The target was a bacterial acylphosphatase.

Target sequence: MIAKKIRVFGRVQGIFFRHSSKIKANELGIRGYAQNREDGSVEIFVQGEDEAIENFVAWARKGPDSAEVKDIKIETIESEKKFNDFYIL

Starting nanobody, numbered sequentially along the chain: QVQLQESGGGLVQAGGSLRLSCAASGTIFRIEATGWYRQAPGKERELVAGIRDDDYPYYADSVKSRFTISRDNAKNTVYLQMNSLKPEDTAVYYCAADGKVNSREDYWGQGTQVTVSS

Folding the sequences together gives this model.
């Protein structure tokens, strides 16, 4: 099991990015959270199987149709906390 | 907290129109956007349309030009006008609210059925 912290920038808040992330995560069997940040970005923490995480990242580069992702930053994290669901924070 | 109440669903023939309403109550200052998802049998929920608190609307490609989202701030209500309906639009439609920074909850209505007959 691997974890990643993802930060998406652009027109990403107020367009249901966090909701869409939860739907995609549930589809892929991924746990974690999505959180709006005060700088206008969305922070997404994902943990799960390597292939599922890579598929999630590929999706997050575009997000939902309503989003305009201008930049993405990805950090691989040693998983210290196990989530039992995917949360909107 | 925020409560969302949908109305306006029903049965309509292909080519027809329906207008869905979503009335918001409670701590509505926490809402940055209100929108609509739909879920057809055996499929995942998909975003259909949304409108931000600055009146910026957005749509899924599959419904552009046929659906129009609007807001009546005096009534705290968001409308989805659905024209030129197709059988493929048959689904349960859910109102949802996307919260501002520091909003830790996702808000959903209970859903309203839209059935489009051929």

All structures and effects on binding described here came from computational prediction, not laboratory measurement.

## Design 1

D98E was predicted to reduce affinity relative to the starting baseline. In CDR3, D98 hydrogen-bonded to the target backbone at G14, I15 and F16, formed a salt bridge with R18, and lay against G14, F16 and H19. Glutamate kept all but the G14 packing, so the contacts explained little. The shorter acid may simply have fitted better.

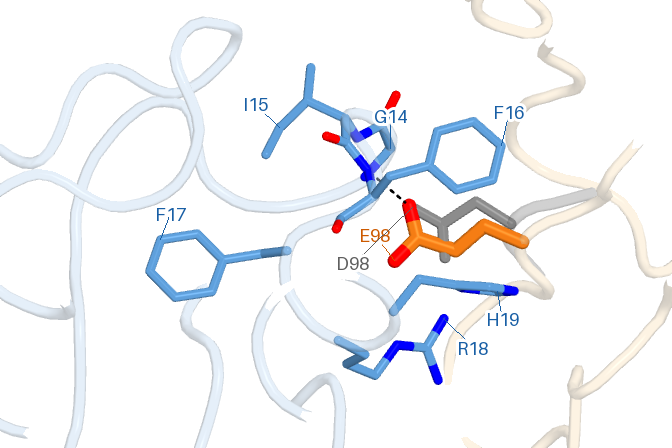
D98E beside target residues G14 to H19, with the old side chain gray, the new one orange and the target blue. The close-ups each come from a single predicted structure, whose polar contacts are dashed; the text goes by what most predictions agree on, which may be fewer bonds.

## Design 2

The modelled interface for A96R+K100N+R104Y was far worse than the baseline's. These CDR3 positions had packed on target F16, grazed R18 and N36, and rested on L89, respectively. No reliable pose emerged. Arginine may have crowded F16, but no change was tested alone.

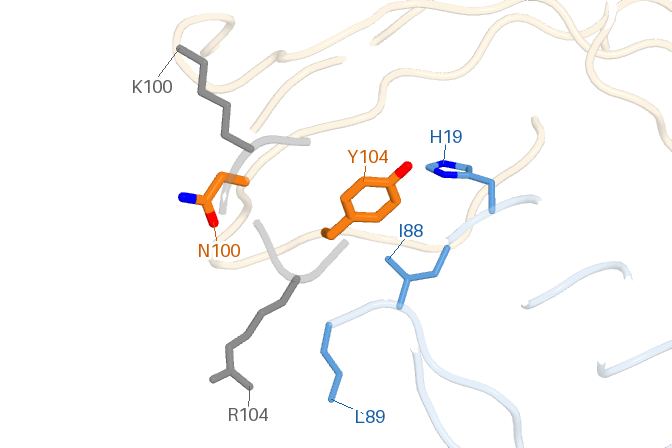
R104Y and K100N, overlaid on the earlier pose, with target H19, I88 and L89.

## Design 3

R52N looked like a worse binder than the baseline in the prediction. In CDR2, R52 hydrogen-bonded to the backbone of target Q13, whereas asparagine, probably too short, only brushed G14. Binder Y58 also lost its backbone bond to target G14.

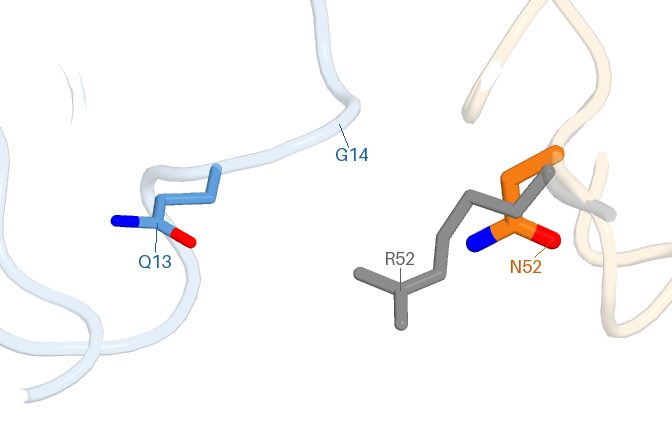
R52N with target Q13 and G14.

## Design 4

With D98R, predicted binding was greatly reduced, and the binder could not be placed with confidence. The change put a long cation where an acid had paired with target R18 and accepted backbone hydrogen bonds. Repulsion and crowding were both plausible causes.

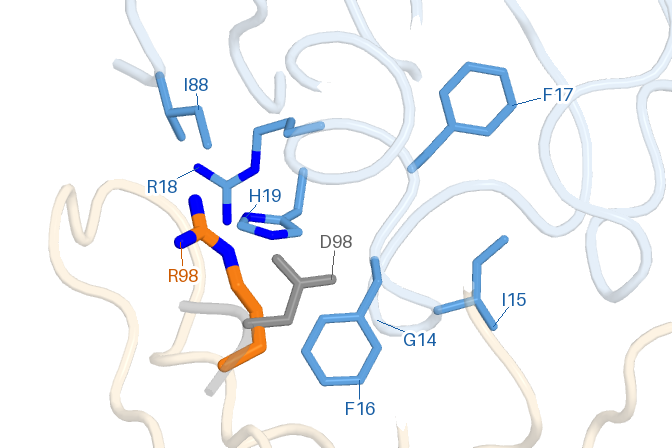
D98R with target G14 to H19 and I88.

## Design 5

With Y58F, the binder's modelled hold tightened, and this became the baseline. The CDR2 ring still packed on target I15, F16 and S66 but gave up its hydrogen bond to the G14 backbone, as did binder D98. Framework D61 gained a backbone hydrogen bond with target D65. Nonpolar packing apparently mattered more here than the hydroxyl.

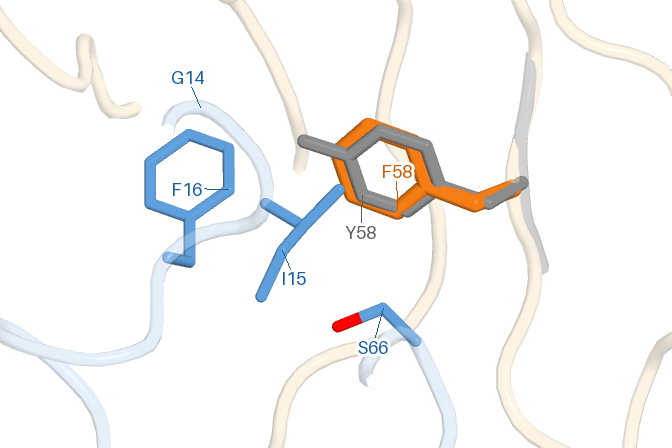
Y58F with target G14, I15, F16 and S66.

## Design 6

Carrying D98E, the binder was predicted to be impaired relative to the new baseline. Glutamate kept the salt bridge to target R18 and the backbone bond to F16, but lost that to I15. Binder S103 and R104 also let go of target R18 and L89, suggesting that the extra methylene disturbed CDR3.

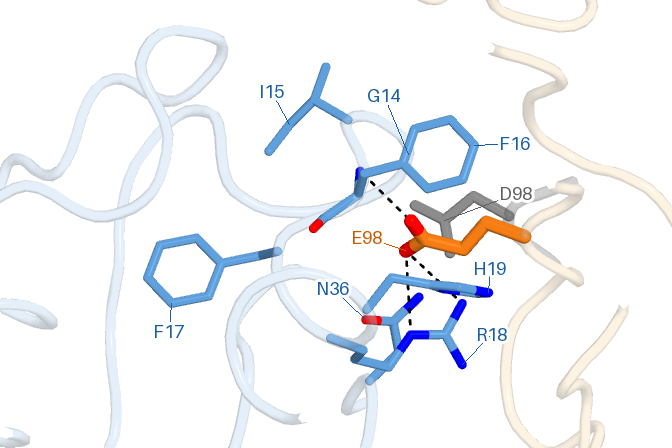
D98E with target G14 to H19 and N36.

## Design 7

N102L was an affinity-reducing change in the model. This CDR3 asparagine had skimmed target E38, while leucine skimmed I88 and L89 instead. The loop may have shifted at a cost: binder S103 lost its backbone bond to target R18, D106 its salt bridge to target K22, and framework Y37 its packing on target H19.

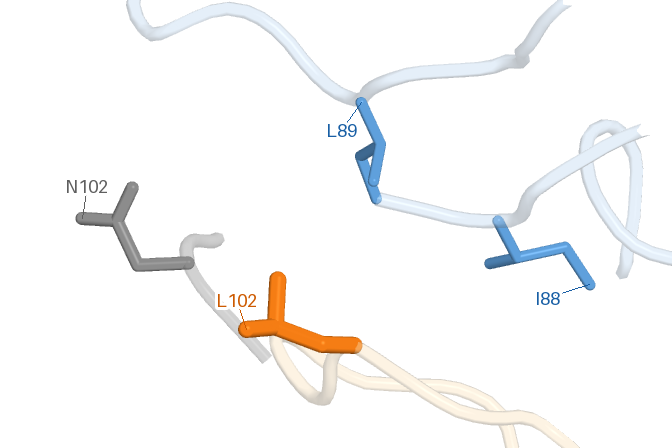
N102L with target I88 and L89, the old binder overlaid on the new pose.

## Design 8

The predicted interface for R52L+G99E fell far below the baseline's, with no dependable pose. Leucine could not reproduce R52's side-chain bond to the target Q13 backbone. Glutamate added bulk and charge where the G99 backbone had bonded to target R18. Either could have been responsible.

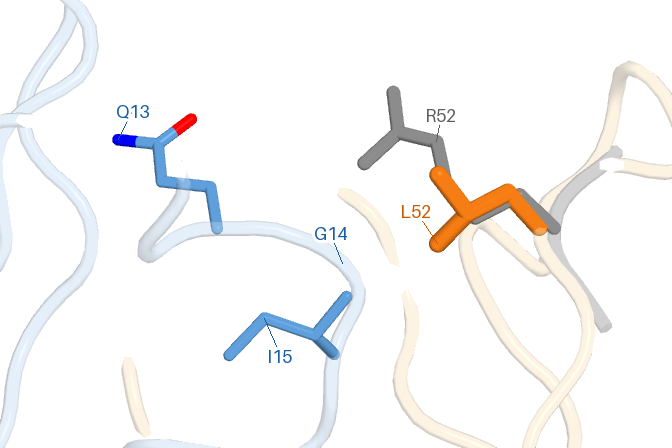
R52L, overlaid on the earlier pose, with target Q13, G14 and I15.

## Design 9

F58H+G99Y+Y107R was modelled as a much poorer binder than the baseline. The smaller, more polar histidine retained target I15 and S66 but lost F16. Y99 preserved the backbone bond to target R18, although binder S103 lost its own, and R107 gave up a faint contact with target H19. Lost aromatic packing may have contributed, but the changes were not separated.

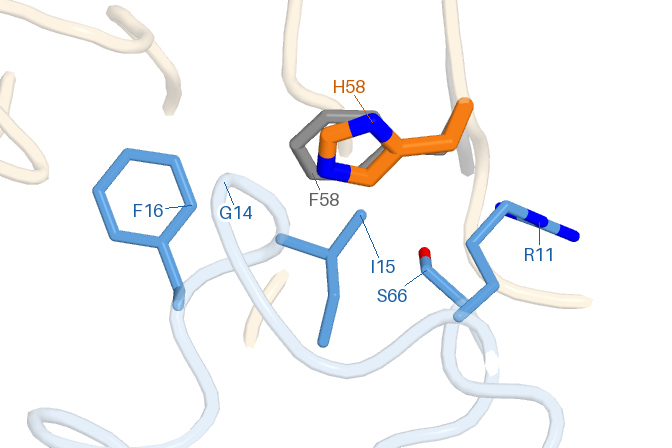
F58H with target R11, G14, I15, F16 and S66.

## Design 10

With T34F+D98I, binding was expected to drop sharply, and no credible pose was found. In CDR1, T34 had only grazed target F16. Isoleucine at 98 could supply neither the acid's hydrogen bonds nor its salt bridge to target R18, a likely cost, though the bulky F34 may also have interfered.

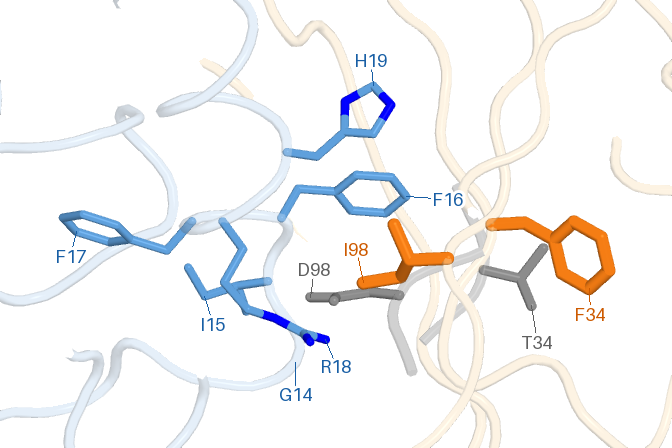
D98I and T34F with target G14 to H19.

## Design 11

With Y56D+A97H+R104M, the predicted hold loosened greatly. In CDR2, Y56 had both packed on and hydrogen-bonded to target R11, and aspartate substituted a salt bridge. H97 kept the backbone bond to target H19, but M104 left L89, and binder S103 and D106 lost target R18 and I88. The new ion pair evidently did not rescue the combination.

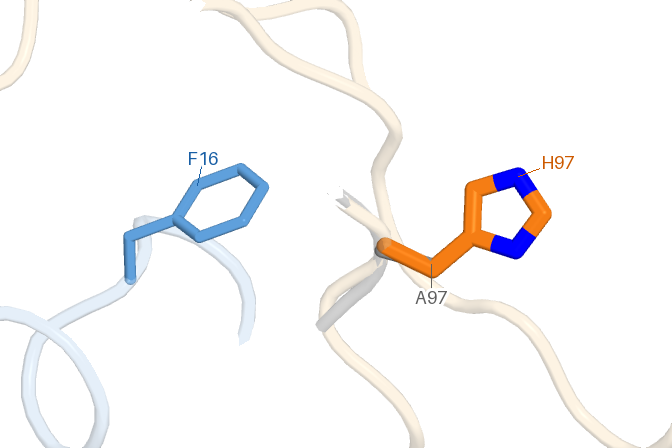
A97H with target F16.

## Design 12

Carrying R104K+E105D, the binder was about unchanged in predicted binding, and the baseline stayed. Both changes conserved charge. Lysine rested on target L89 as arginine had, while position 105 remained marginal, brushing target I88 and now H19.

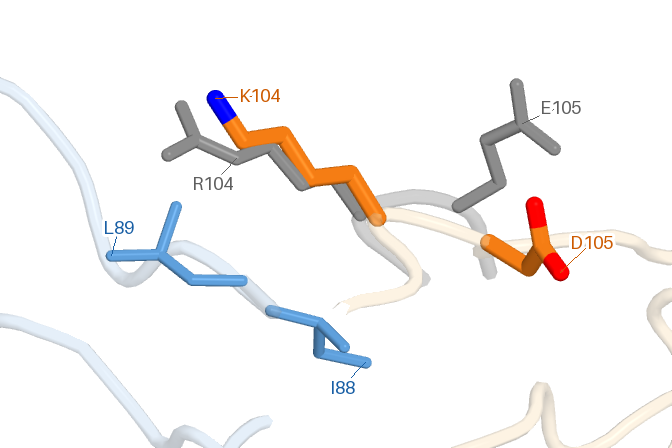
R104K and E105D with target I88 and L89.

## Design 13

R104H was predicted to be roughly affinity-neutral and was not retained. Histidine also packed on target L89, suggesting that this contact required neither arginine's length nor its full positive charge.

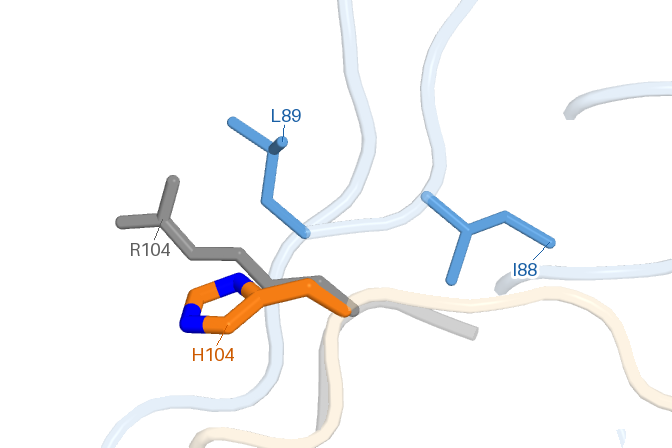
R104H with target I88 and L89.

## Design 14

The computed interface for N102G+R104E was better than the baseline's, and both changes were carried forward. Glycine dropped the faint contact with target E38, and glutamate still packed on L89. No new contact explained the gain. Greater loop freedom or a more negative charge near target R18 and K22 might have helped.

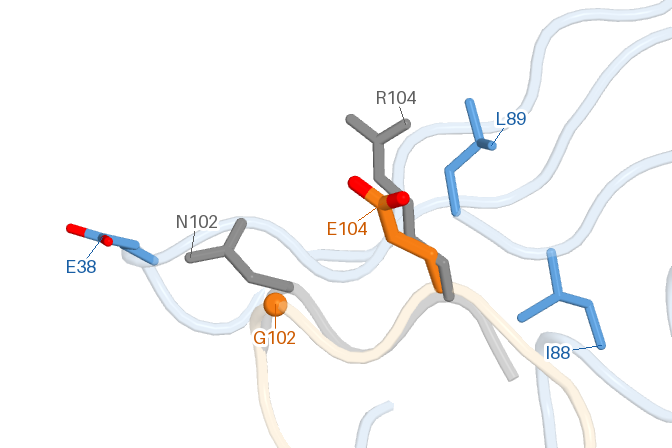
N102G and R104E with target E38, I88 and L89.

## Design 15

A33V+D98E looked far weaker than the baseline in the model. In CDR1, valine added target F16 to alanine's contact with G14. E98 kept the salt bridge to target R18 but exchanged the backbone bonds at I15 and F16 for bonds to H19. The acid seemed to have been displaced from its site.

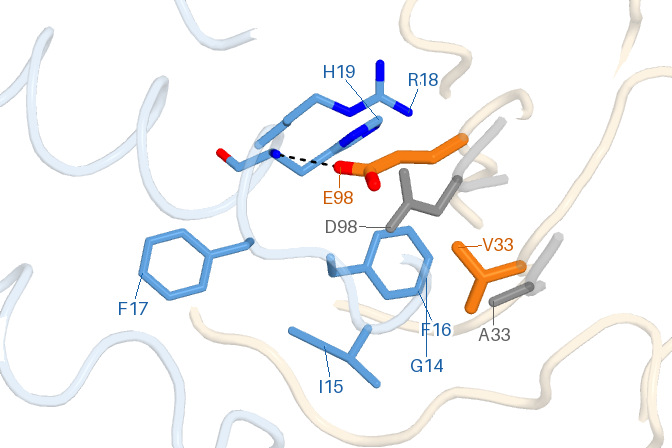
A33V and D98E with target G14 to H19.

## Design 16

With D98E alone, predicted binding was again reduced. Glutamate held target R18 and the F16 backbone but lost the bond to I15. The decline was smaller than in the preceding design, implying that A33V had added to the cost there, perhaps through crowding.

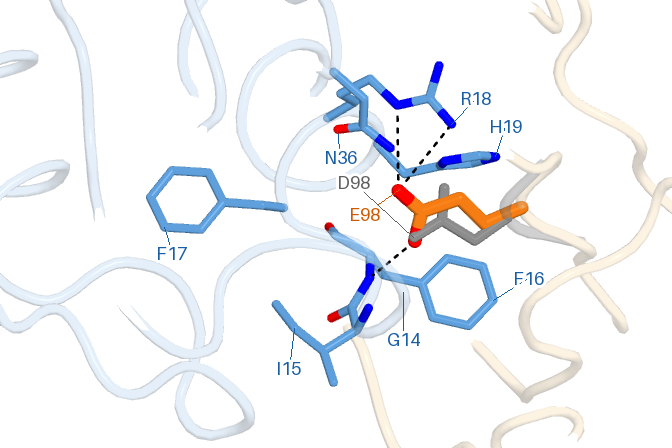
D98E with target G14 to H19 and N36.

## Design 17

With D55G+Y59F+D98E, the modelled hold loosened. In CDR2, position 55 had no stable target contact before or after, and F59 merely added a glancing contact with target S66 to that with D65. E98 retained both backbone bonds and the salt bridge to target R18. The contacts gave no clear explanation, though the result matched the other D98E designs.

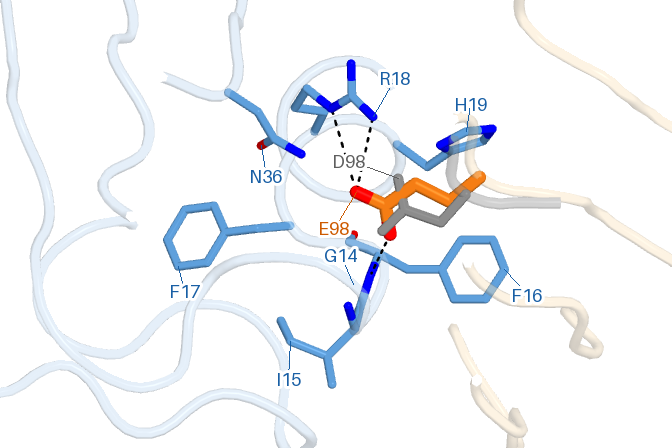
D98E with target G14 to H19 and N36.

## Design 18

Carrying E32Q+E105I+Y107D, the binder was improved in predicted binding and became the baseline. In CDR1, glutamine packed on target G14 as glutamate had. I105 only brushed target H19 and I88, and D107 made no lasting contact. Binder R52 gained packing on target G14, while D106 lost packing on target H19. These small shifts did not explain the gain or single out one change.

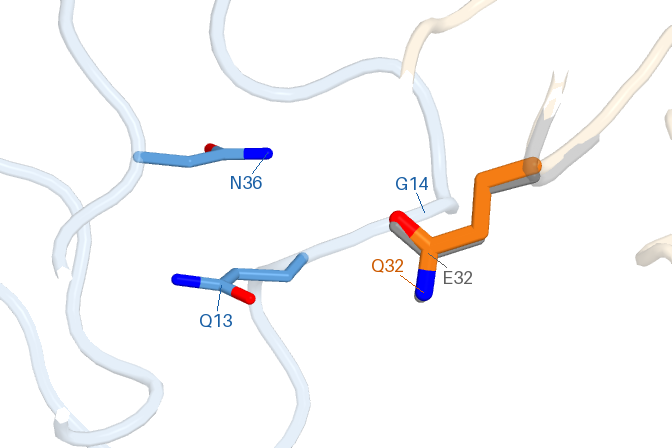
E32Q with target Q13, G14 and N36.

## What the target favored

The best design combined E32Q+Y58F+N102G+R104E+E105I+Y107D. Its interface was modelled with confidence, and it was predicted to bind far better than the starting nanobody.

Final sequence: QVQLQESGGGLVQAGGSLRLSCAASGTIFRIQATGWYRQAPGKERELVAGIRDDDYPFYADSVKSRFTISRDNAKNTVYLQMNSLKPEDTAVYYCAADGKVGSEIDDWGQGTQVTVSS

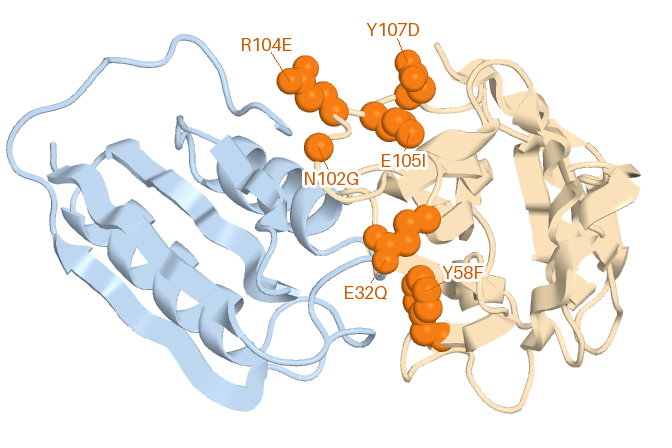
The final complex, with the target pale blue, the binder pale orange and the side chains that differ from the start shown as orange spheres.

The predictions favored aspartate at binder position 98, bonding to the target's I15 and F16 backbone and pairing with R18. They also favored a hydrophobic surround for target F16, supplied by binder Y37, L47, A96 and F58, with phenylalanine preferred to tyrosine at 58. Arginine at 52, beside target Q13 and G14, did better than asparagine.

Other contacts persisted without being tested singly. Binder Y56 held target R11, D106 paired with target K22, and Y37 and W108 covered target H19 and I23. The backbones of binder G99 and S103 bonded to target R18, and that of A97 to target H19. Position 104 was more permissive, with arginine, lysine, histidine and glutamate all resting on target L89.

The predictions argued against replacing binder D98, even with glutamate, and against leucine at 102. Larger side chains at binder positions 33, 34, 96, 97 and 99 appeared only in combinations that fared much worse, so the modelled preference, tentatively, was to keep these positions small.